The target is a Fido domain-containing protein from Sulfolobaceae.

Target sequence: MENKLMQILEGLLNEFEKWRSRESDRVPTIIQIHDSITRNDPNTERGIVNLDTIGITIYSAIENLSLYHDISRSLAVLTYRLITSHPFVDANKRTAFVLLLDILYELFDKEIPQDLEEELIKTLAEVADNPPEEDEYAINKIRETIRQIIEG

Starting minibinder sequence: DPDLVDLSLIPESLPPEEKLDLFLRLMLQVMVKAAKAQPTVSDQAKAYKKVIDKNYGTALKFARAAGYTEEEGKAMIRDFLGVAFAIVRVPQ

Structure prediction before any mutation:
Amino acid sequence: MENKLMQILEGLLNEFEKWRSRESDRVPTIIQIHDSITRNDPNTERGIVNLDTIGITIYSAIENLSLYHDISRSLAVLTYRLITSHPFVDANKRTAFVLLLDILYELFDKEIPQDLEEELIKTLAEVADNPPEEDEYAINKIRETIRQIIEG
Amino acid sequence: DPDLVDLSLIPESLPPEEKLDLFLRLMLQVMVKAAKAQPTVSDQAKAYKKVIDKNYGTALKFARAAGYTEEEGKAMIRDFLGVAFAIVRVPQ
């Protein structure tokens, strides 16, 4: 699973970097998810604040996977930093949530129990609404919820 | 049945892929309406799952009509339901 996650993260980074450098016209997965959310919710304001934070976010998840060998931590770093680096005007939490679910499905090929899904949503909303003074506290809360999803 | 997409809202003249897109967006509207009628988070979750369960087979029929294989149709519907769930349940 660790090698498969590394391949997924490296693929996300490569498609993003090629698109940013205009080497490819293929819209990156993270941008595609955000576009799908904004297309389907008229109350979501479209717009970009800072796209470059997306590359930094993916790189951080790869770095944490390489350093700690911890799938739950790598995914927590990806999710937390995508939310808090605020690449979009709206739907940063929703984009991060969909990306996380897509990766978890690809890794484990199973449905996530509804109660753990709801706990994940509560955790992400709490982190975003009441950002802690230290990133590690929030990352560890998300990591523990992800670990329960993986092991449950 | 308030949990079913009203198929009369889908013009027969639309290309099959556009019919699928419209069906999925109408299903999201039904999910939002069903969830908003509920007093608790747990009841909201049950309400939109019920909508999904009642409309899933019809979504697959639209995907097949659009030329997708069964596995492609299931993947497309799963991807859309993840987006729909995020819109209904996750703050912006």

Every structure and outcome described here is a computational prediction, and none has been measured.

## Variant 1: F85R

F85R is predicted to be advantageous. In the binder's third helix, F85 lies against the target's F97, E117 and I121. Arginine trades that packing for salt bridges with the target's E111 and E117, while the binder's A86 picks up contact with F97. A positive charge probably suits this acidic patch better than an aromatic ring. This variant becomes the template, the best design so far and the basis for further mutation.

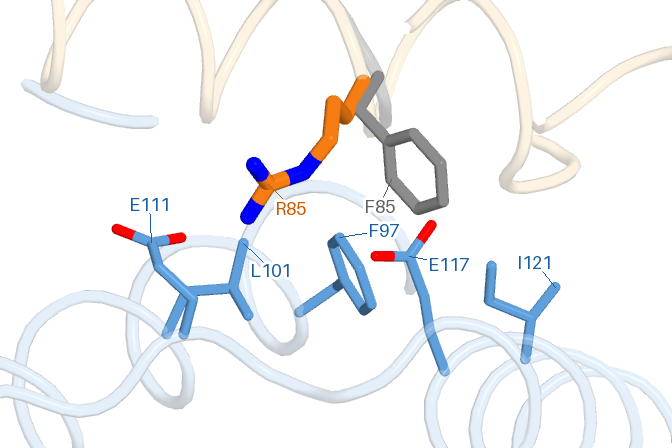
F85R near the target's F97, E111, E117 and I121, with the old side chain in gray, the new one in orange and target residues in blue. These views use one predicted model apiece and draw its polar contacts as dashes; a bond that most other predictions lack is treated as absent in the text.

## Variant 2: I87S

With I87S, the design is far less likely to bind, by the model. I87, also in the third helix, rests against the target's N40 and D41, and its backbone forms a hydrogen bond with the target's R94. The variant cannot be placed reliably on the target, so its contacts are unknown. Serine may be too small and polar to replace isoleucine's packing.

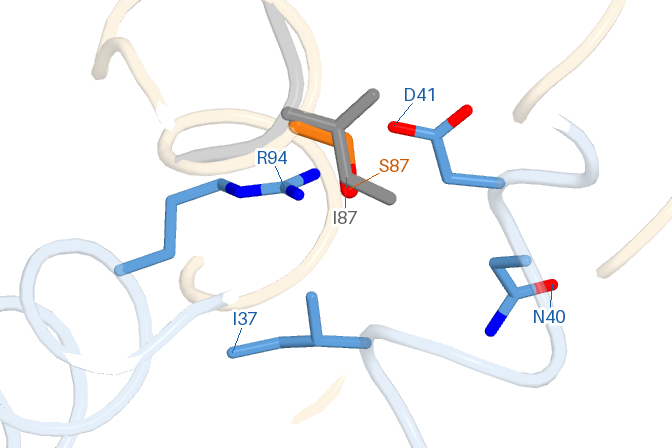
I87S with the target's I37, N40, D41 and R94.

## Variant 3: R89K

R89K is predicted to be tolerated, with no real gain. Both side chains reach from the third helix to the target's I121, but the salt bridge moves from the target's E118 to E117. Elsewhere, the binder's A45 and P91 lose touch with the target's Q114 and K93, respectively. Either positive residue seems to serve, and the template keeps arginine.

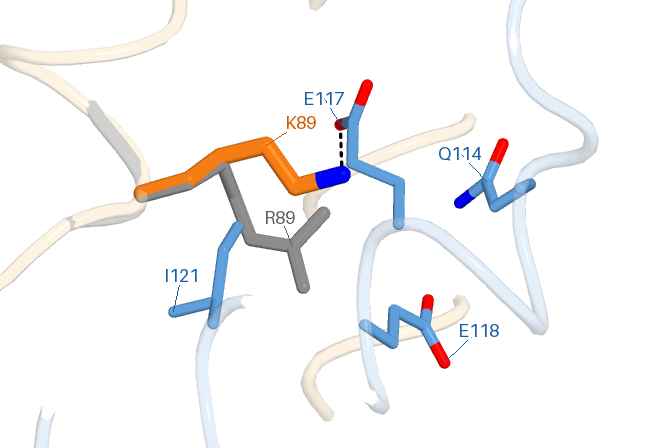
R89K beside the target's E117, E118 and I121.

## Variant 4: L28S

The model predicts that L28S, in the first helix, is damaging. Leucine and serine both only graze the target's N40. Other contacts shift: the binder's R25 and F80 meet N40 and its V83 meets the target's V98, while its A45 leaves the target's Q114. These changes do not clearly explain the decline, and leucine stays.

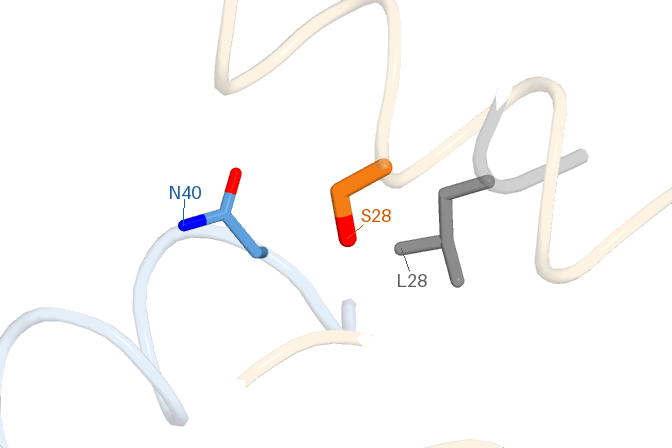
L28S and the target's N40.

## Variant 5: R78K

R78K is predicted to be severely damaging. R78, in the third helix, lies against the target's Y105, whereas the lysine variant yields no dependable arrangement of the complex. Since both residues are positive, charge alone appears insufficient. Arginine's flat guanidinium group may suit the tyrosine ring in a way that lysine's small amino group cannot.

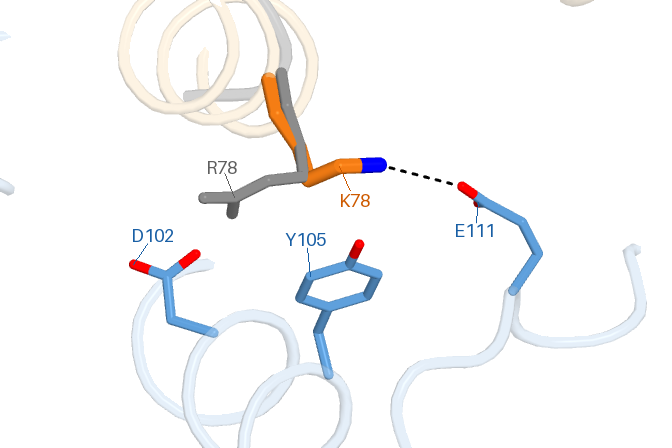
R78K near the target's D102, Y105 and E111.

## Variant 6: R85K

R85K makes the design more likely to bind, by the model. Arginine pairs with both E111 and E117 on the target; lysine keeps only the E117 salt bridge but also packs against that residue. The binder's A45 loses contact with the target's Q114. A close fit to one glutamate may be worth more than reaching for both. K85 is carried forward in the template.

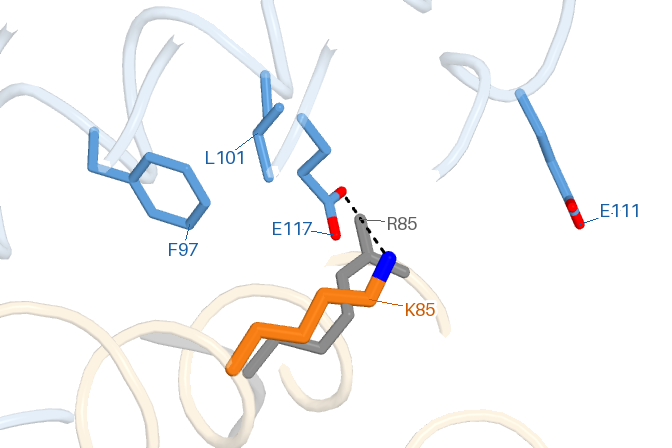
R85K with the target's F97, L101, E111 and E117.

## Variant 7: I87Y

I87Y is predicted to be highly damaging. In the template, isoleucine nestles against the target's I37, N40 and D41, with its backbone bonded to the target's R94. Tyrosine gives no trustworthy structure to compare. Taken with the serine result, this suggests a site suited to a medium-sized aliphatic side chain, with little room for a large ring.

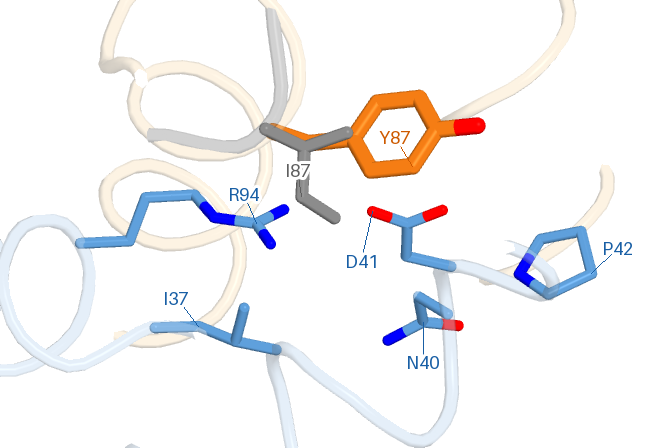
I87Y among the target's I37, N40, D41, P42 and R94.

## Variant 8: V90W

By the model, V90W leaves the design much less likely to bind. V90 sits in the loop after the third helix and touches the target's K93, R94, F97 and I121. Tryptophan keeps these neighbors and adds L124 and A125, but binder positions 86, 87 and 90 all lose their backbone hydrogen bonds to R94, and A86 leaves F97. The bulky ring probably pushes the backbone out of place, a cost that the extra packing does not repay.

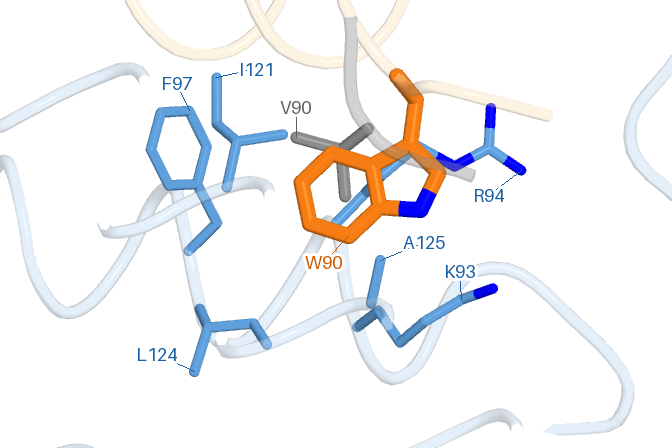
V90W with the target's K93, R94, F97, I121, L124 and A125.

## Variant 9: Q92H

Q92H, at the binder's C terminus, is predicted to be damaging. Glutamine makes a backbone-to-backbone hydrogen bond with the target's A91. Histidine replaces it with hydrogen bonds to the target's D90 and K93 and packing against its N43, T44 and R94. The contacts offer no clear reason for the decline, and the template retains Q92.

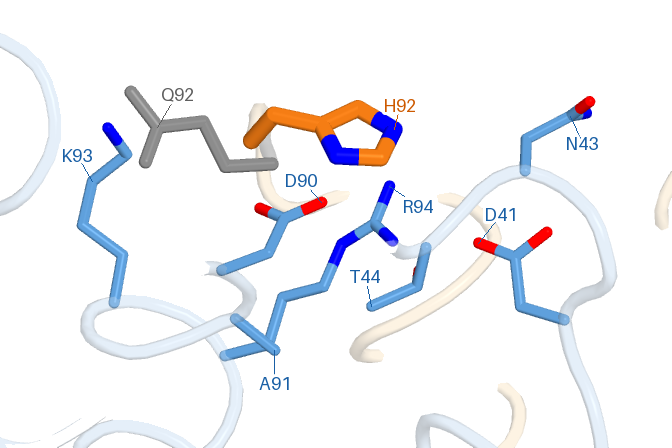
Q92H near the target's N43, T44, D90, A91, K93 and R94.

## Variant 10: D79T

D79T is predicted to be strongly advantageous. D79, in the third helix, holds a negative charge close to the target's negative D102. Threonine is neutral, and it both hydrogen-bonds to D102 and packs against it. Replacing repulsion with a favorable contact likely explains the gain, which comes even though the binder's Q92 loses its backbone bond to the target's A91. T79 joins K85 in the template.

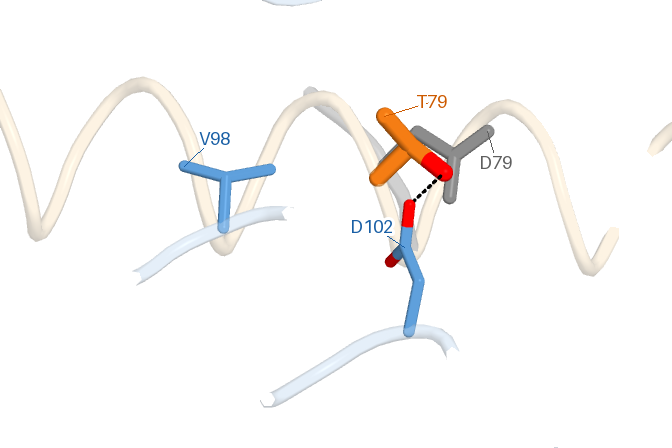
D79T beside the target's V98 and D102.

## Variant 11: K85R

K85R, which restores arginine alongside T79, makes the design less likely to bind, by the model. The salt bridge to the target's E111 returns and the one to E117 remains, but lysine's packing against E117 is lost. The preference for lysine thus holds with either aspartate or threonine at binder position 79.

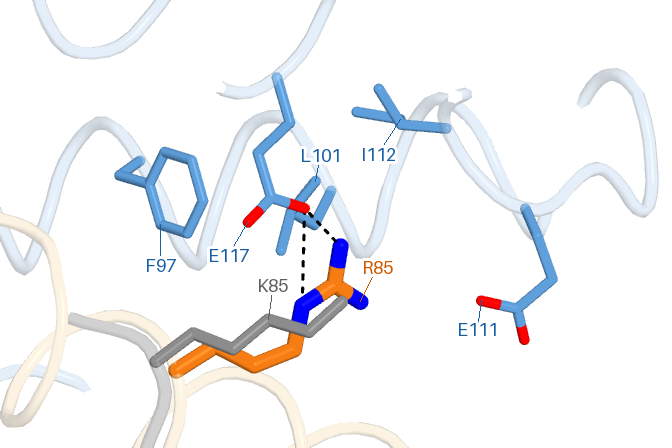
K85R with the target's F97, E111, I112 and E117.

## Variant 12: A86G

The model predicts that A86G is very damaging. Alanine, in the third helix, presses against the target's R94 and F97. Glycine preserves the backbone hydrogen bond to R94 but has no methyl group to supply that packing. Its flexibility also tends to destabilize helices, which may add to the loss.

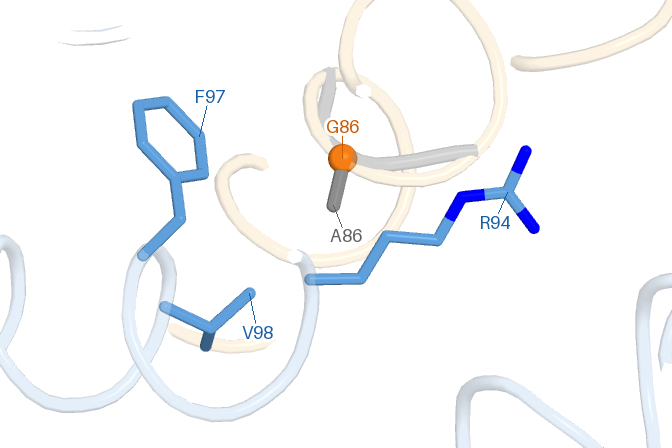
A86G near the target's R94, F97 and V98.

## Variant 13: R89M

With R89M, binding is predicted to be far less likely. In this template R89 touches the target's I121 without a salt bridge, and methionine does the same. Elsewhere, the binder's V41 leaves the target's Q114 and E118, its A45 meets Q114, and its Y48 hydrogen-bonds to the target's E117. Since lysine is tolerated at position 89, losing the positive charge near these glutamates is a plausible cause.

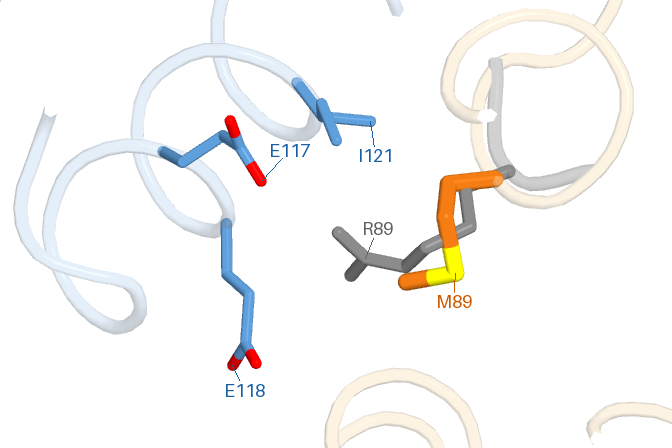
R89M and the target's E117, E118 and I121.

## Variant 14: D21T

D21T is predicted to be tolerated. D21, in the first helix, only brushes the target's R39, and threonine makes no consistent contact with the target. There seems to be little to gain or lose from this exchange, and the template is unchanged.

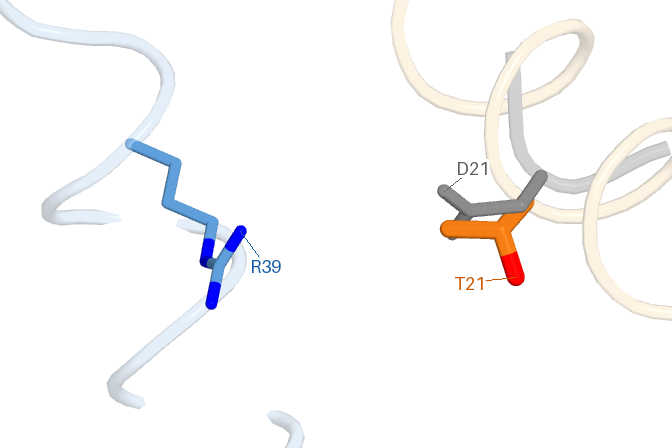
D21T with the target's R39.

## Variant 15: R25M

R25M, also in the first helix, is predicted to be damaging. R25 lies against the target's R39 despite their shared positive charge, whereas methionine makes only a glancing contact with the target's N40. Removing a like-charge pair evidently need not help. Methionine may be too nonpolar for these surroundings.

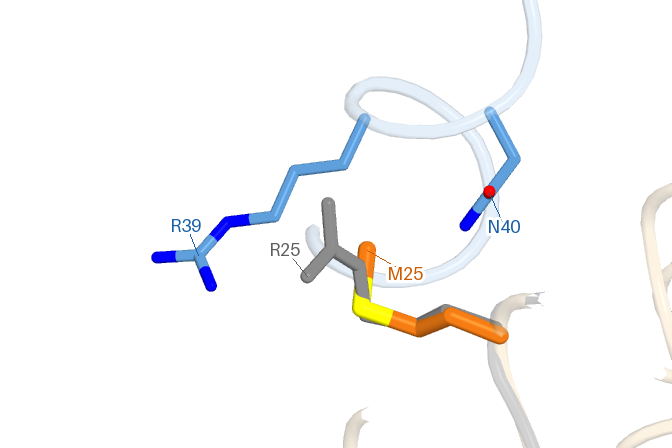
R25M beside the target's R39 and N40.

## Variant 16: V83I

V83I leaves the design about as likely to bind, by the model. From the third helix, valine and isoleucine both contact the target's S36, I37 and V98. The site appears to accept an extra carbon without rewarding it, so valine stays.

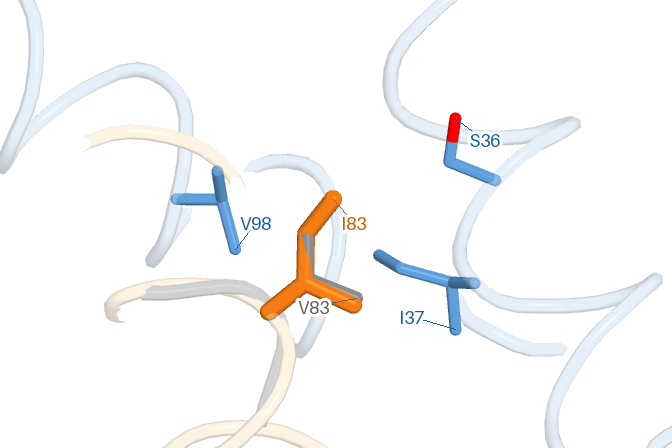
V83I among the target's S36, I37 and V98.

## Variant 17: R25Q

R25Q is predicted to be tolerated. Glutamine gives up both the packing and the charge repulsion with the target's R39, and only skims R39 and its neighbor N40. Methionine also loses that packing yet fares worse, which suggests that polarity matters more here than charge. The template keeps R25.

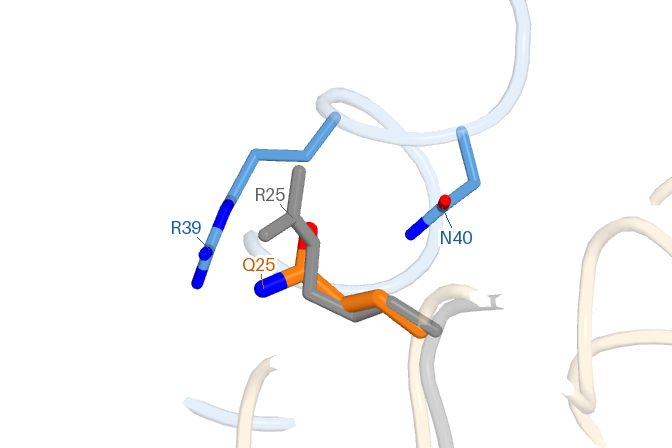
R25Q near the target's R39 and N40.

## The best design and what the target favors

The best design in the series carries D79T/F85K. By the model, it is far more likely to bind than the starting design, and its interface is predicted with confidence.

Final sequence: DPDLVDLSLIPESLPPEEKLDLFLRLMLQVMVKAAKAQPTVSDQAKAYKKVIDKNYGTALKFARAAGYTEEEGKAMIRTFLGVAKAIVRVPQ

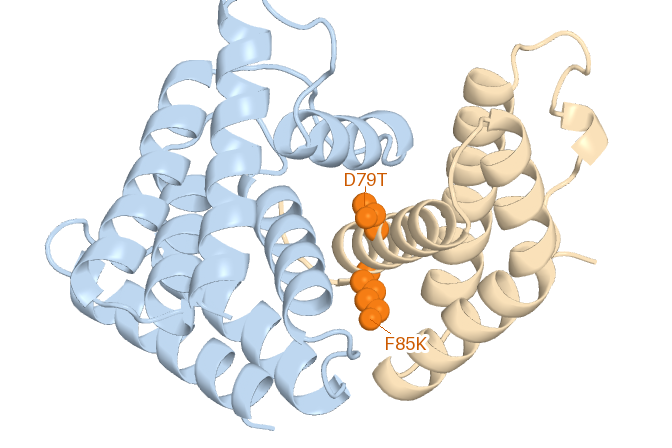
The whole final complex, with the target in pale blue, the binder in pale orange and the side chains changed by D79T/F85K as orange spheres.

The predictions favor an interface carried by the binder's third helix and the loop after it. Near the target's acidic residues, they favor neutral, hydrogen-bonding threonine at position 79 opposite D102, lysine over arginine over phenylalanine at 85 beside E117, and a positive residue at 89. Against the target's Y105, position 78 calls for arginine over lysine.

Around the target's R94, the model prefers compact nonpolar side chains that pack while letting the backbone form hydrogen bonds: the binder's A86, I87 and V90. It also favors glutamine at 92, valine or isoleucine at 83, leucine at 28 and a polar residue at 25. By these predictions, a binder should avoid negative charge beside the target's D102, loss of charge at 89, smaller side chains at 86 or 87, and bulky aromatic rings at 87 or 90.